# Mutating a nanobody against a HicB-like antitoxin protein

The target was the HicB-like antitoxin of toxin-antitoxin system domain-containing protein from *Faecalibaculum*.

Target sequence: MTYQYPAAVFETEDGWTAVFPDLDGLTVSAATMEGLMEACREDMQAFLFAQKAQGAPLPQASGDITAQDVIRRYSLPYASGNMEEITVEA

Starting nanobody, numbered sequentially rather than by an antibody scheme: QLQLVESGGGLVQAGGSLRLSCTASGSGYSLGWFRQGPGKEREFVAVILSNGGATYYVDSVKGRFTISRDNAKNTLYLQMNSLKSEDTAVYYCAAFDLRINKFAYWGKGTRVTVSS

Co-folded model of the target and the binder:
């Protein structure tokens, strides 16, 4: 089963940060973009397992959300960012 | 092979508190607590994610239990407050294996008994 969720990605002084609007604001950071993508997949898989283990429904992925929407929703300290689609098999 | 060793179990009165620890032989894992009560199947209790530190709990323990970790010590904790008799169980530390998409490494467990 393939799952895909958008994450807003921001460059920081120490590397990169991603915020998932559909995964309860799950926030992941890494020193490199490649490291960030791997960390996002890892935490997303564990999150989906935890949701299934609780009998909770999996969240619906947002379709037309922008990085600016995510900045506004969570009052993030970034001027701009990029949306990335993160895909895992679960 | 990742090894997980739990400690901190014991006898406690209802309403009391207990803190469980789990020492891991490696790092970089999402870690969780599971429990198995008398005559029941093993059930999920809580998880802390490896990269963002996000935590998730089964509904029956929300507000009473807190999962945390100390990465410098490779140690996972479960702070259990306001304990109830239904919390009586063997508690297991577990680590998530991304390659097979499930918790695959398990400790031997530590027993918690809540007396009324």
């Amino acid at each position: 089963m393939t799952y895909q969720y958008p994450a807003a990605v921001f460059e920081t002084e120490d590397g990169w940060t991603a915020v998932f609007p559909d995964l309860d604001g799950l926030t992941v950071s890494a020193a490199t973009m490649e490291g960030l993508m791997e960390a996002c997949r890892e935490d997303m898989q564990a999150f989906l397992f935890a949701q299934k283990a609780q009998g909770a429904p999996l969240p619906q992925a947002s379709g037309d959300i922008t990085a600016q929407d995510v900045i506004r929703r969570y009052s993030l300290p970034y001027a701009s960012g990029n949306m990335e689609e993160i895909t895992v098999e679960a | 092979q990742l090894q997980l060793v739990e400690s901190g179990g014991g006898l406690v009165q209802a309403g009391g508190s207990l803190r469980l620890s789990c020492t891991a032989s490696g790092s970089g894992y999402s870690l969780g607590w599971f429990r198995q009560g008398p005559g029941k199947e093993r059930e999920f209790v809580a998880v802390i994610l490896s990269n963002g530190g996000a935590t998730y709990y089964v509904d029956s323990v929300k507000g009473r239990f807190t999962i945390s970790r100390d990465n410098a010590k490779n140690t996972l904790y479960l702070q259990m407050n306001s304990l109830k008799s239904e919390d009586t169980a063997v508690y297991y530390c577990a680590a998530f294996d991304l390659r097979i998409n499930k918790f695959a490494y398990w400790g031997k467990g530590t027993r918690v008994t809540v007396s009324s």

All structures and changes in binding described here were computational predictions, not laboratory measurements.

## Trial 1: Tyrosine 56 to glycine

The starting nanobody served as the first reference, the best design so far against which a mutation was judged. Its tyrosine 56, which rested against Phe47 on a target helix, was mutated to glycine.

The calculation disfavored the change, and Tyr56 stayed. The variant could not be placed on the target with confidence, so its contacts were uncertain. Glycine has no side chain, and losing the contact between aromatic rings was a plausible cause.

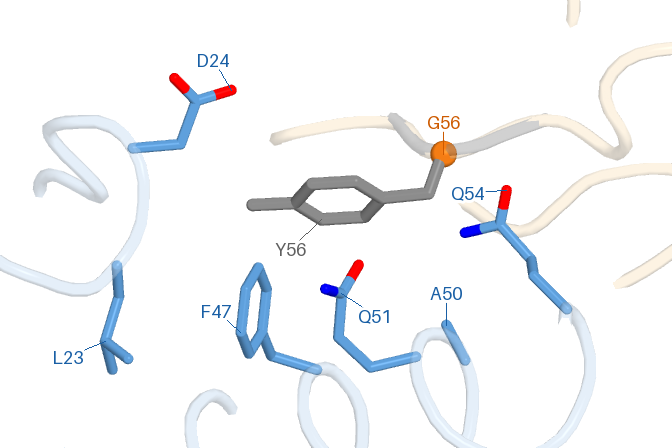
Tyrosine 56 to glycine, laid onto the reference's pose, with the old side chain in gray, the new residue in orange and target residues, including Phe47, Ala50 and Gln54, in blue. The close-ups each come from a single predicted structure, whose polar contacts are dashed; a bond that most other predictions lack is treated as absent in the text.

## Trial 2: Valine 47 to isoleucine

The binder's valine 47 only grazed the target's Ala50. Mutating it to isoleucine lengthened the branched side chain by one carbon.

The calculation had no clear preference, so the reference was unchanged. Ile47 reached the target's Ala46, and the binder's Phe34 came against target Phe49. Added nonpolar contact was evidently not enough to improve predicted binding.

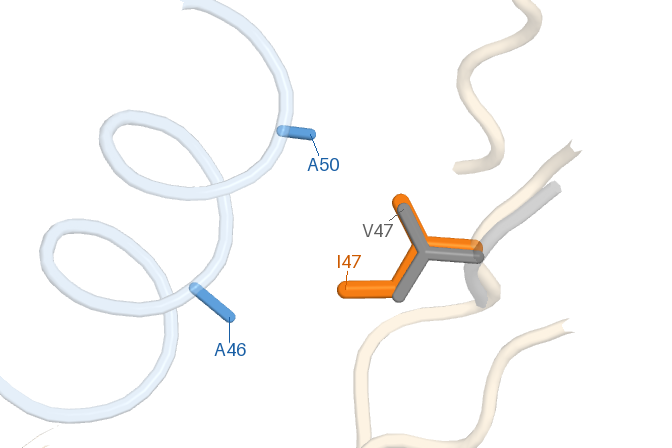
Valine 47 to isoleucine, beside target residues Ala46 and Ala50.

## Trial 3: Leucine 98 to threonine

Leucine 98, in the binder's third antigen-binding loop, lay against Glu42 and Gln45 of the target helix. It was mutated to the shorter, more polar threonine.

This mutation was favored by the calculation and entered the reference. Thr98 still touched Glu42, and its backbone now formed a hydrogen bond to Gln45. Elsewhere, binder Leu49 gained contact with target Leu26. A smaller side chain may have let the main chain settle into a better position against the helix.

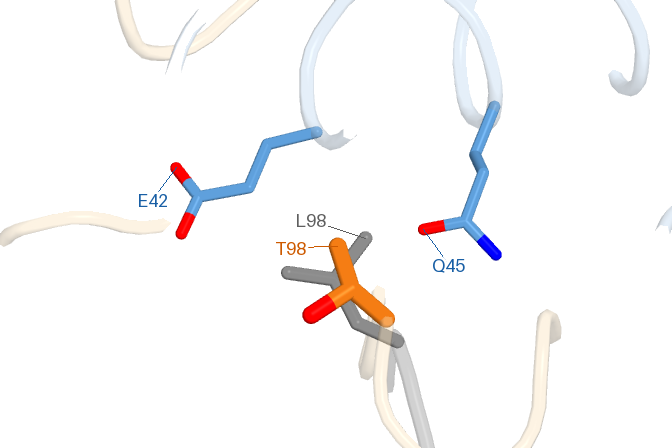
Leucine 98 to threonine, with the target's Glu42 and Gln45.

## Trial 4: Asparagine 101 to glutamate

The binder's asparagine 101 touched Ala90, the last residue of the target sequence. Mutating it to glutamate added length and a negative charge.

The variant was disfavored by the calculation and set aside. Glu101 lay against target Glu89 and hydrogen-bonded to the backbone of Ala90, but the bond from binder Thr98 to target Gln45 disappeared. That loss, perhaps together with the pairing of acidic side chains, could have outweighed the new bond.

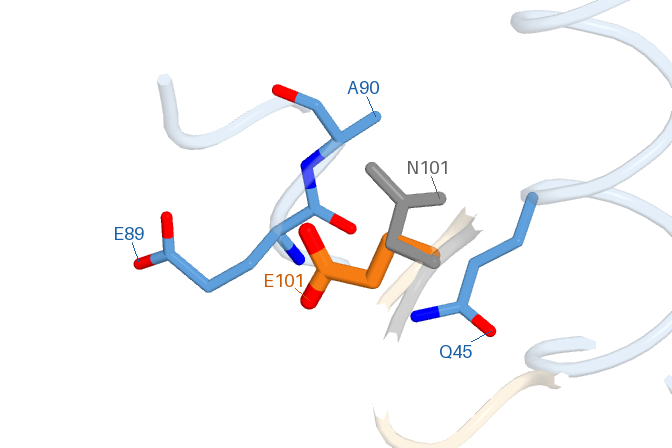
Asparagine 101 to glutamate, near target residues Gln45, Glu89 and Ala90.

## Trial 5: Glycine 52 to serine

Glycine 52, in the binder's second antigen-binding loop, hydrogen-bonded through its backbone to the target's Asp43. This trial mutated it to serine.

The calculation strongly favored the variant, which became the reference, now carrying Thr98 and Ser52. Serine kept the backbone bond and added one from its side chain to Asp43, while binder Leu49 lost contact with target Leu26. A carboxylate can accept hydrogen bonds from several directions, and the short hydroxyl side chain was probably well placed to donate one.

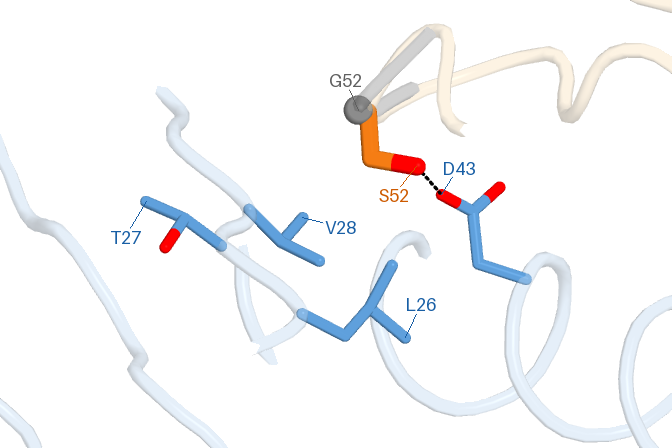
Glycine 52 to serine, with target residues Asp43, Leu26, Thr27 and Val28.

## Trial 6: Threonine 98 to valine

The binder's threonine 98 touched target Glu42 and bonded through its backbone to Gln45. Mutating it to valine kept the shape but exchanged the hydroxyl for a methyl group.

Valine was neither favored nor disfavored by the calculation, and Thr98 remained. Both contacts survived, suggesting that threonine's advantage over leucine had come from size or shape rather than from its hydroxyl.

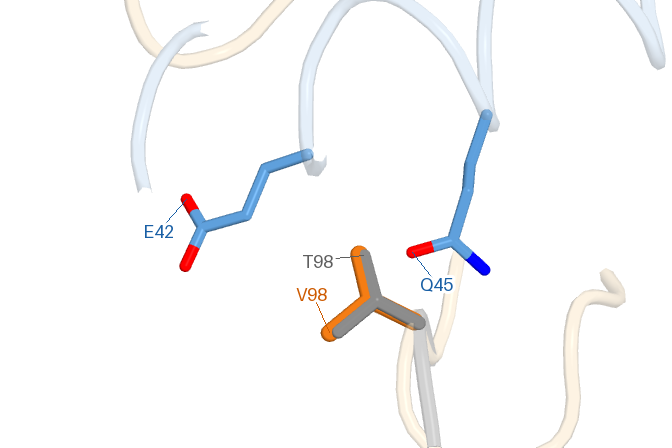
Threonine 98 to valine, beside the target's Glu42 and Gln45.

## Trial 7: Asparagine 51 to isoleucine

The binder's asparagine 51 was mutated to isoleucine. It had nestled against target Ala39 and Asp43, with its side chain hydrogen-bonded to Glu42, Asp43 and the backbone of Ala39. Its own backbone also bonded to Asp43.

The calculation strongly disfavored this mutation, and Asn51 was kept. Ile51 touched target Val28, Ala39 and Asp43 and retained the backbone bond, but the side-chain bonds vanished, as did the bond from binder Thr98 to target Gln45. Hydrophobic contact apparently could not replace the amide's polar network.

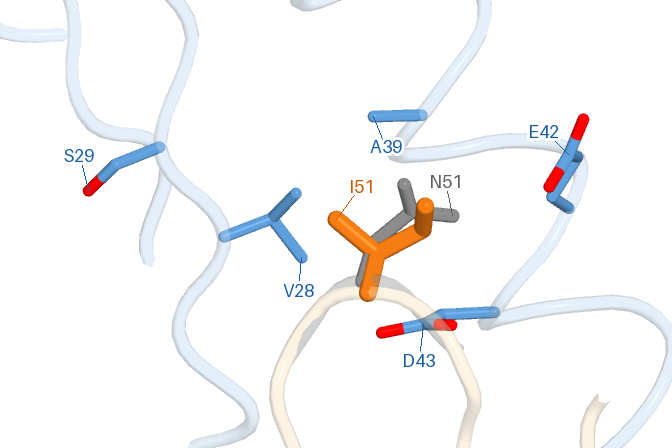
Asparagine 51 to isoleucine, among target residues including Val28, Ala39, Glu42 and Asp43.

## Trial 8: Serine 52 to asparagine

Serine 52 of the binder held target Asp43 through both its backbone and its hydroxyl. It was mutated to asparagine, a larger hydrogen-bond donor.

Asparagine was heavily disfavored by the calculation, so serine stayed. Only the backbone bond to Asp43 remained, just as with glycine. Polarity alone therefore seemed insufficient: the donor probably needed serine's particular reach and orientation.

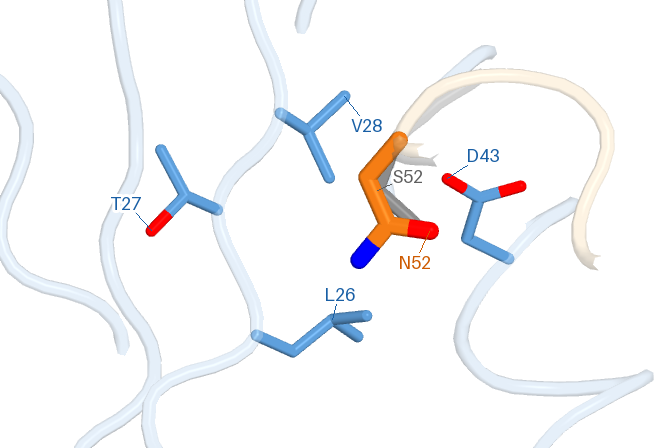
Serine 52 to asparagine, with the target's Asp43 and Leu26 through Val28.

## Trial 9: Asparagine 51 to aspartate

The binder's asparagine 51, whose amide bonded to target Ala39, Glu42 and Asp43, was mutated to aspartate, which has nearly the same shape.

The calculation disfavored the change by a wide margin, leaving the reference intact. Asp51 still touched Ala39 and Asp43 and kept its backbone bond, but its side chain donated no hydrogen bonds and put a negative charge beside Glu42 and Asp43. Repulsion likely added to the cost. Together with the isoleucine result, this pointed to a need for a donor here.

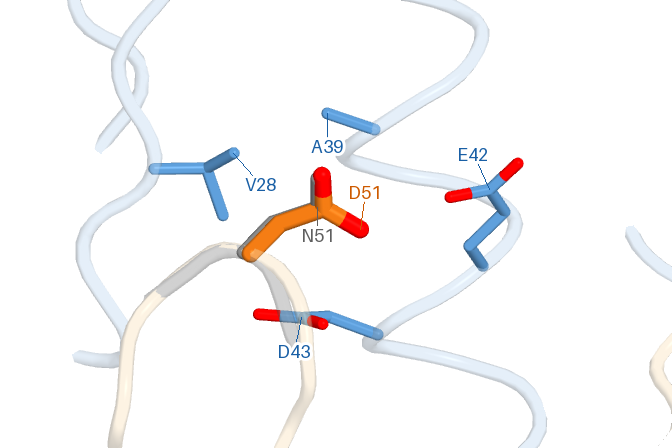
Asparagine 51 to aspartate, near target residues Val28, Ala39, Glu42 and Asp43.

## Trial 10: Phenylalanine 103 to tyrosine

The binder's phenylalanine 103 leaned on the target's Phe49. Mutating it to tyrosine added a hydroxyl at the tip of the ring.

The calculation rated the two about equally, and Phe103 was retained. Tyr103 still met Phe49, although binder Phe34 no longer did. The aromatic ring common to both residues was presumably the useful part.

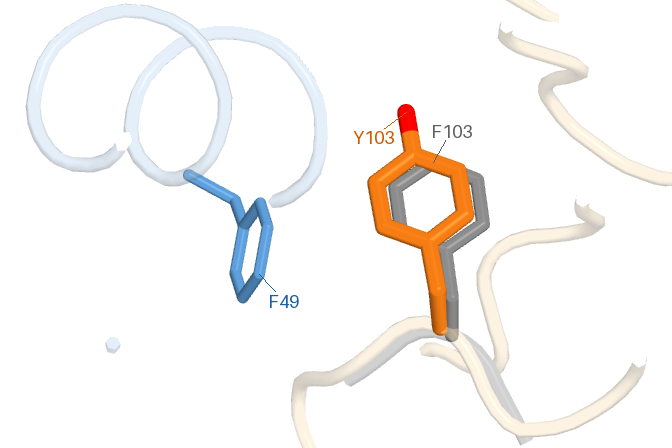
Phenylalanine 103 to tyrosine, beside target Phe49.

## Trial 11: Asparagine 101 to serine

Asparagine 101 of the binder, still in contact with target Ala90, was this time mutated to serine.

The calculation favored serine, which joined Ser52 and Thr98 in the reference. Ser101 touched Ala90 just as asparagine had, so the contacts did not explain the gain. A small, neutral side chain may simply have been easier to accommodate than asparagine or glutamate.

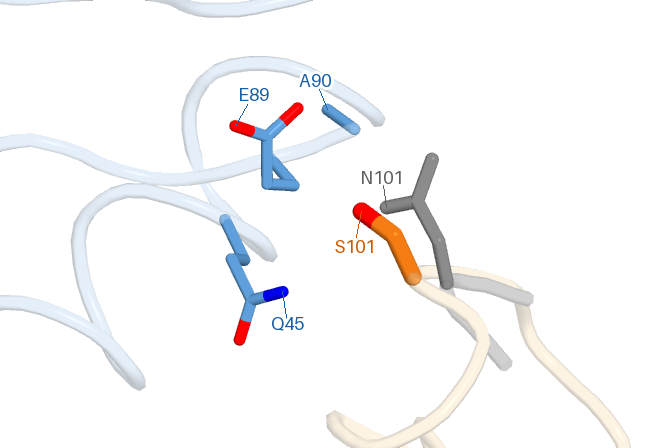
Asparagine 101 to serine, with the target's Gln45, Glu89 and Ala90.

## Trial 12: Phenylalanine 96 to glutamine

The ring of the binder's phenylalanine 96 covered Gln45, Ala46 and Phe49 on the target helix. It was mutated to the flexible, polar glutamine.

This variant was strongly disfavored by the calculation and was dropped. Gln96 touched only Ala46, and binder Phe44 lost contact with target Gln54. A broad, flat ring can span neighboring turns of a helix and shield them from water, a job for which glutamine was probably too narrow and too polar.

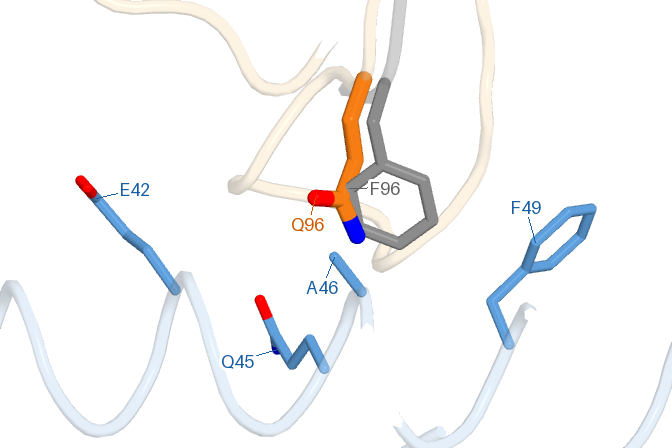
Phenylalanine 96 to glutamine, with target residues Glu42, Gln45, Ala46 and Phe49.

## Trial 13: Serine 30 to arginine

The binder's serine 30 made only glancing contact with target Asp43 and Ala46. Mutating it to arginine placed a long, positive side chain near the acidic part of the helix.

The calculation strongly disfavored arginine, and Ser30 stayed. Arg30 formed a salt bridge with target Glu42, bonded to its backbone and touched both it and Ala46. Binder Tyr56 gained contact with target Ala50, and binder Ser101 bonded to target Gln45 and the Glu89 backbone. However, the binder's Phe96 and Thr98 lost their respective contacts with Ala46 and Glu42. The bulky arginine may have crowded an interface that already fitted closely.

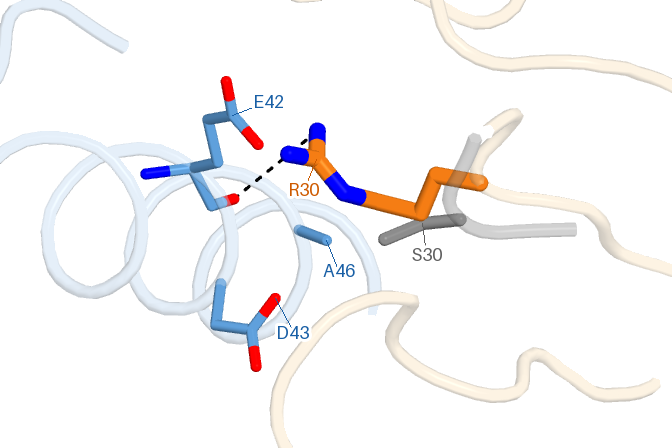
Serine 30 to arginine, near the target's Glu42, Asp43 and Ala46.

## Trial 14: Phenylalanine 103 to tyrosine

The mutation of binder phenylalanine 103 to tyrosine was repeated, now in the reference containing Ser101. The original ring still lay against target Phe49.

Once more the calculation was essentially indifferent, and Phe103 stayed. Tyrosine preserved the contact with Phe49, supporting the idea that either ring could serve.

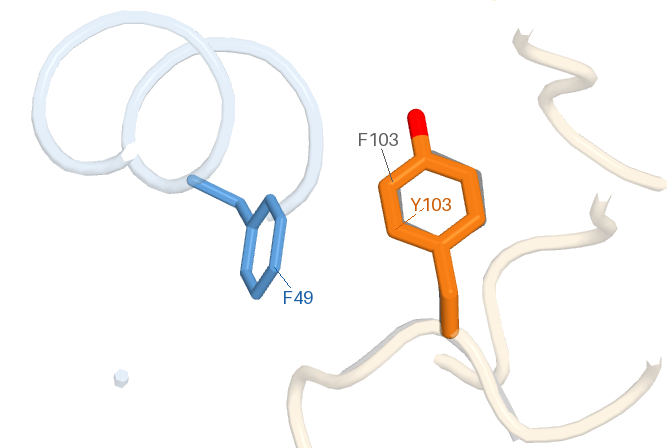
Phenylalanine 103 to tyrosine, shown with the target's Phe49.

## Trial 15: Serine 50 to leucine

The hydroxyl of the binder's serine 50 hydrogen-bonded to target Asp43. This residue was mutated to the larger, nonpolar leucine.

The mutation was neither favored nor disfavored by the calculation and was not carried forward. Leu50 merely brushed target Glu42 and Asp43, while binder Leu49 regained contact with target Leu26. Either the lost bond had contributed little, or the regained contact made up for it.

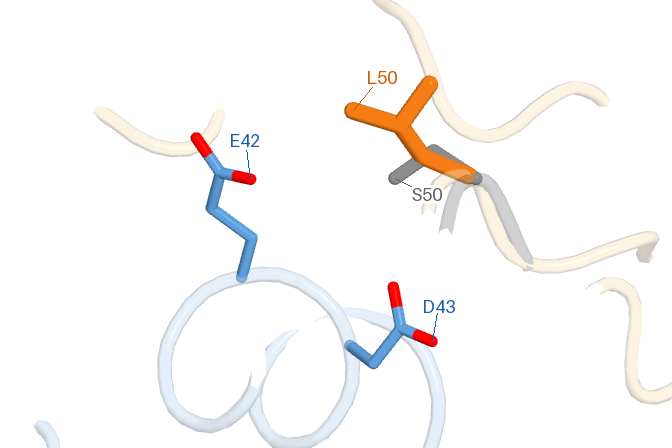
Serine 50 to leucine, beside target residues Glu42 and Asp43.

## Trial 16: Serine 50 to asparagine

The binder's serine 50, with its bond to target Asp43, was next mutated to asparagine, keeping the position polar.

The variant came out about level in the calculation, and the reference stood. Asn50 made only faint contact with target Glu42 and Asp43. This time no new contact accompanied the loss of the bond, which suggested that the bond was dispensable.

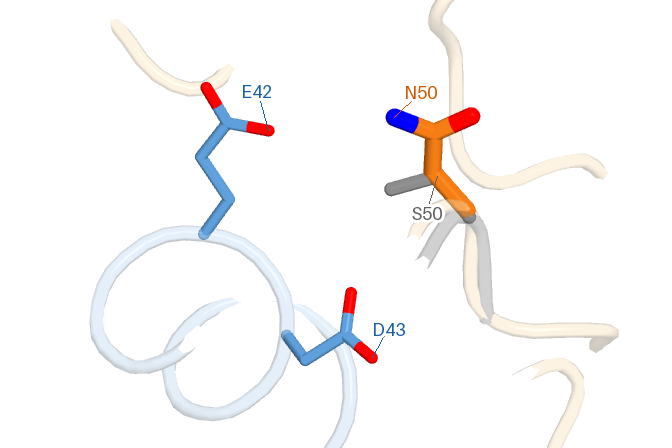
Serine 50 to asparagine, with the target's Glu42 and Asp43.

## Trial 17: Serine 50 to threonine

Mutating the binder's serine 50 to threonine retained a hydroxyl, the group that had bonded to target Asp43, and added a methyl beside it.

The calculation showed no real preference, so Ser50 remained. Thr50 did not form the bond and only skimmed target Glu42 and Asp43. The binder's neighboring Asn51 and Ser52 may already have satisfied Asp43 well enough.

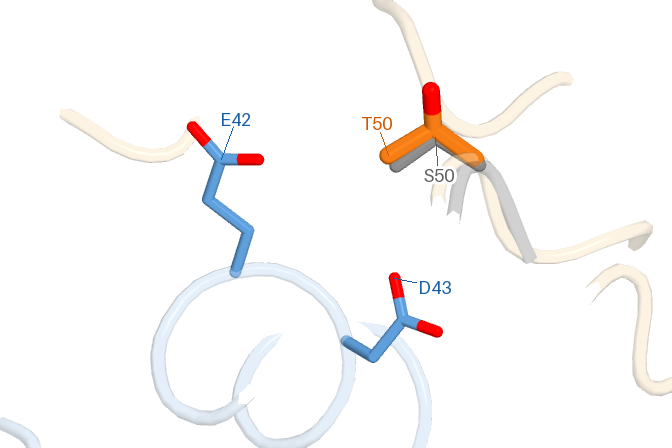
Serine 50 to threonine, near target Glu42 and Asp43.

## Trial 18: Threonine 98 to alanine

The binder's threonine 98, which touched target Glu42 and bonded through its backbone to Gln45, was shortened to alanine.

Neither residue was clearly favored by the calculation, and Thr98 was kept. Ala98 preserved both contacts. Binder Ser52 also reached target Leu26, and binder Ser101 bonded to target Gln45 and the Glu89 backbone, without a net benefit. Alanine, valine and threonine all allowed the backbone bond that leucine lacked, so compactness seemed to be what mattered.

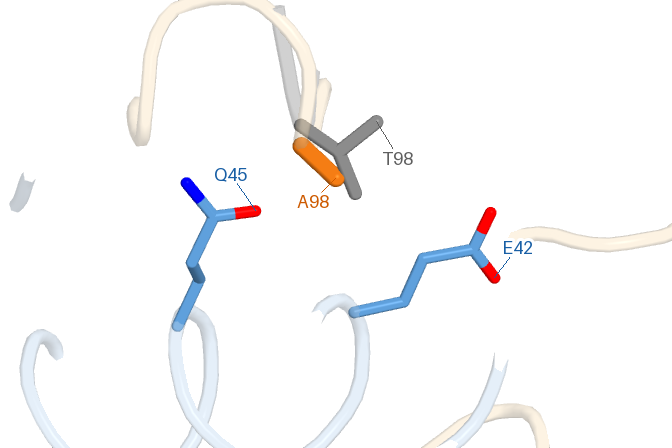
Threonine 98 to alanine, with target residues Glu42 and Gln45.

## Trial 19: Serine 30 to tyrosine

Serine 30 of the binder, just within reach of target Asp43 and Ala46, was mutated to the large, uncharged tyrosine.

The calculation strongly disfavored it, and the reference kept serine. Tyr30 pressed against target Glu42, Asp43 and Ala46, bonding to the Asp43 side chain and the backbones of both acidic residues. Binder Ser101 also bonded to target Gln45. These added contacts did not explain the outcome, but the similar result with arginine suggested that bulk was costly here.

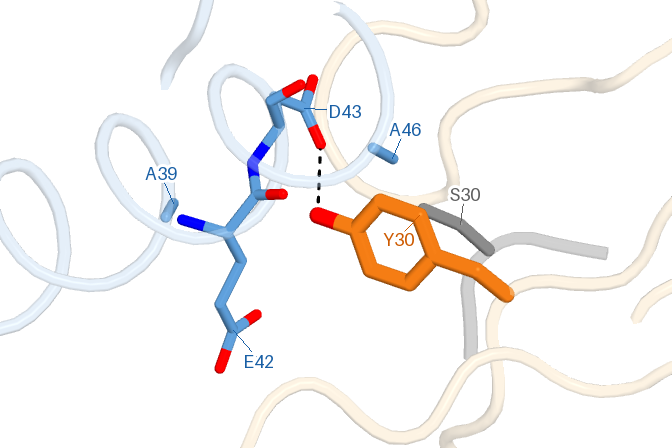
Serine 30 to tyrosine, among the target's Ala39, Glu42, Asp43 and Ala46.

## The final design and what the predictions favored

The best design was the reference established in trial 11, combining glycine 52 to serine, leucine 98 to threonine and asparagine 101 to serine. The calculation strongly favored it over the starting nanobody, and its interface was predicted with confidence.

Final sequence: QLQLVESGGGLVQAGGSLRLSCTASGSGYSLGWFRQGPGKEREFVAVILSNSGATYYVDSVKGRFTISRDNAKNTLYLQMNSLKSEDTAVYYCAAFDTRISKFAYWGKGTRVTVSS

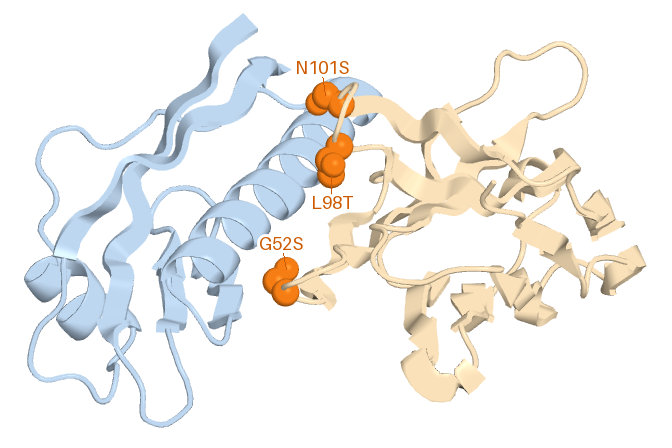
The whole final complex, with the target in pale blue, the binder in pale orange and the side chains that differ from the start as orange spheres.

The predictions favored a binder that matched both the acidic and the nonpolar stretches of the target helix running from Ala39 to Gln54. At the acidic Glu42 and Asp43, they favored short, precisely placed hydrogen-bond donors: asparagine at binder position 51 and serine at 52.

Farther along, they favored aromatic cover, with binder Phe96 over target Gln45, Ala46 and Phe49, and binder Tyr56 against target Phe47. Phenylalanine or tyrosine at binder position 103 suited Phe49 about equally. The binder's Phe34, Phe44 and Leu49 also lay against the helix, but were never mutated, so their contributions remained untested.

Compact residues were preferred nearby in the binder: threonine, valine or alanine at 98, and serine at 30 and 101. Position 50 tolerated every replacement tried, and 47 accepted isoleucine.

The changes to avoid, according to the predictions, were removing the rings at binder positions 56 and 96, replacing the donors at 51 and 52, adding negative charge at 51 or 101, and putting a bulky residue at 30, even one that made new contacts.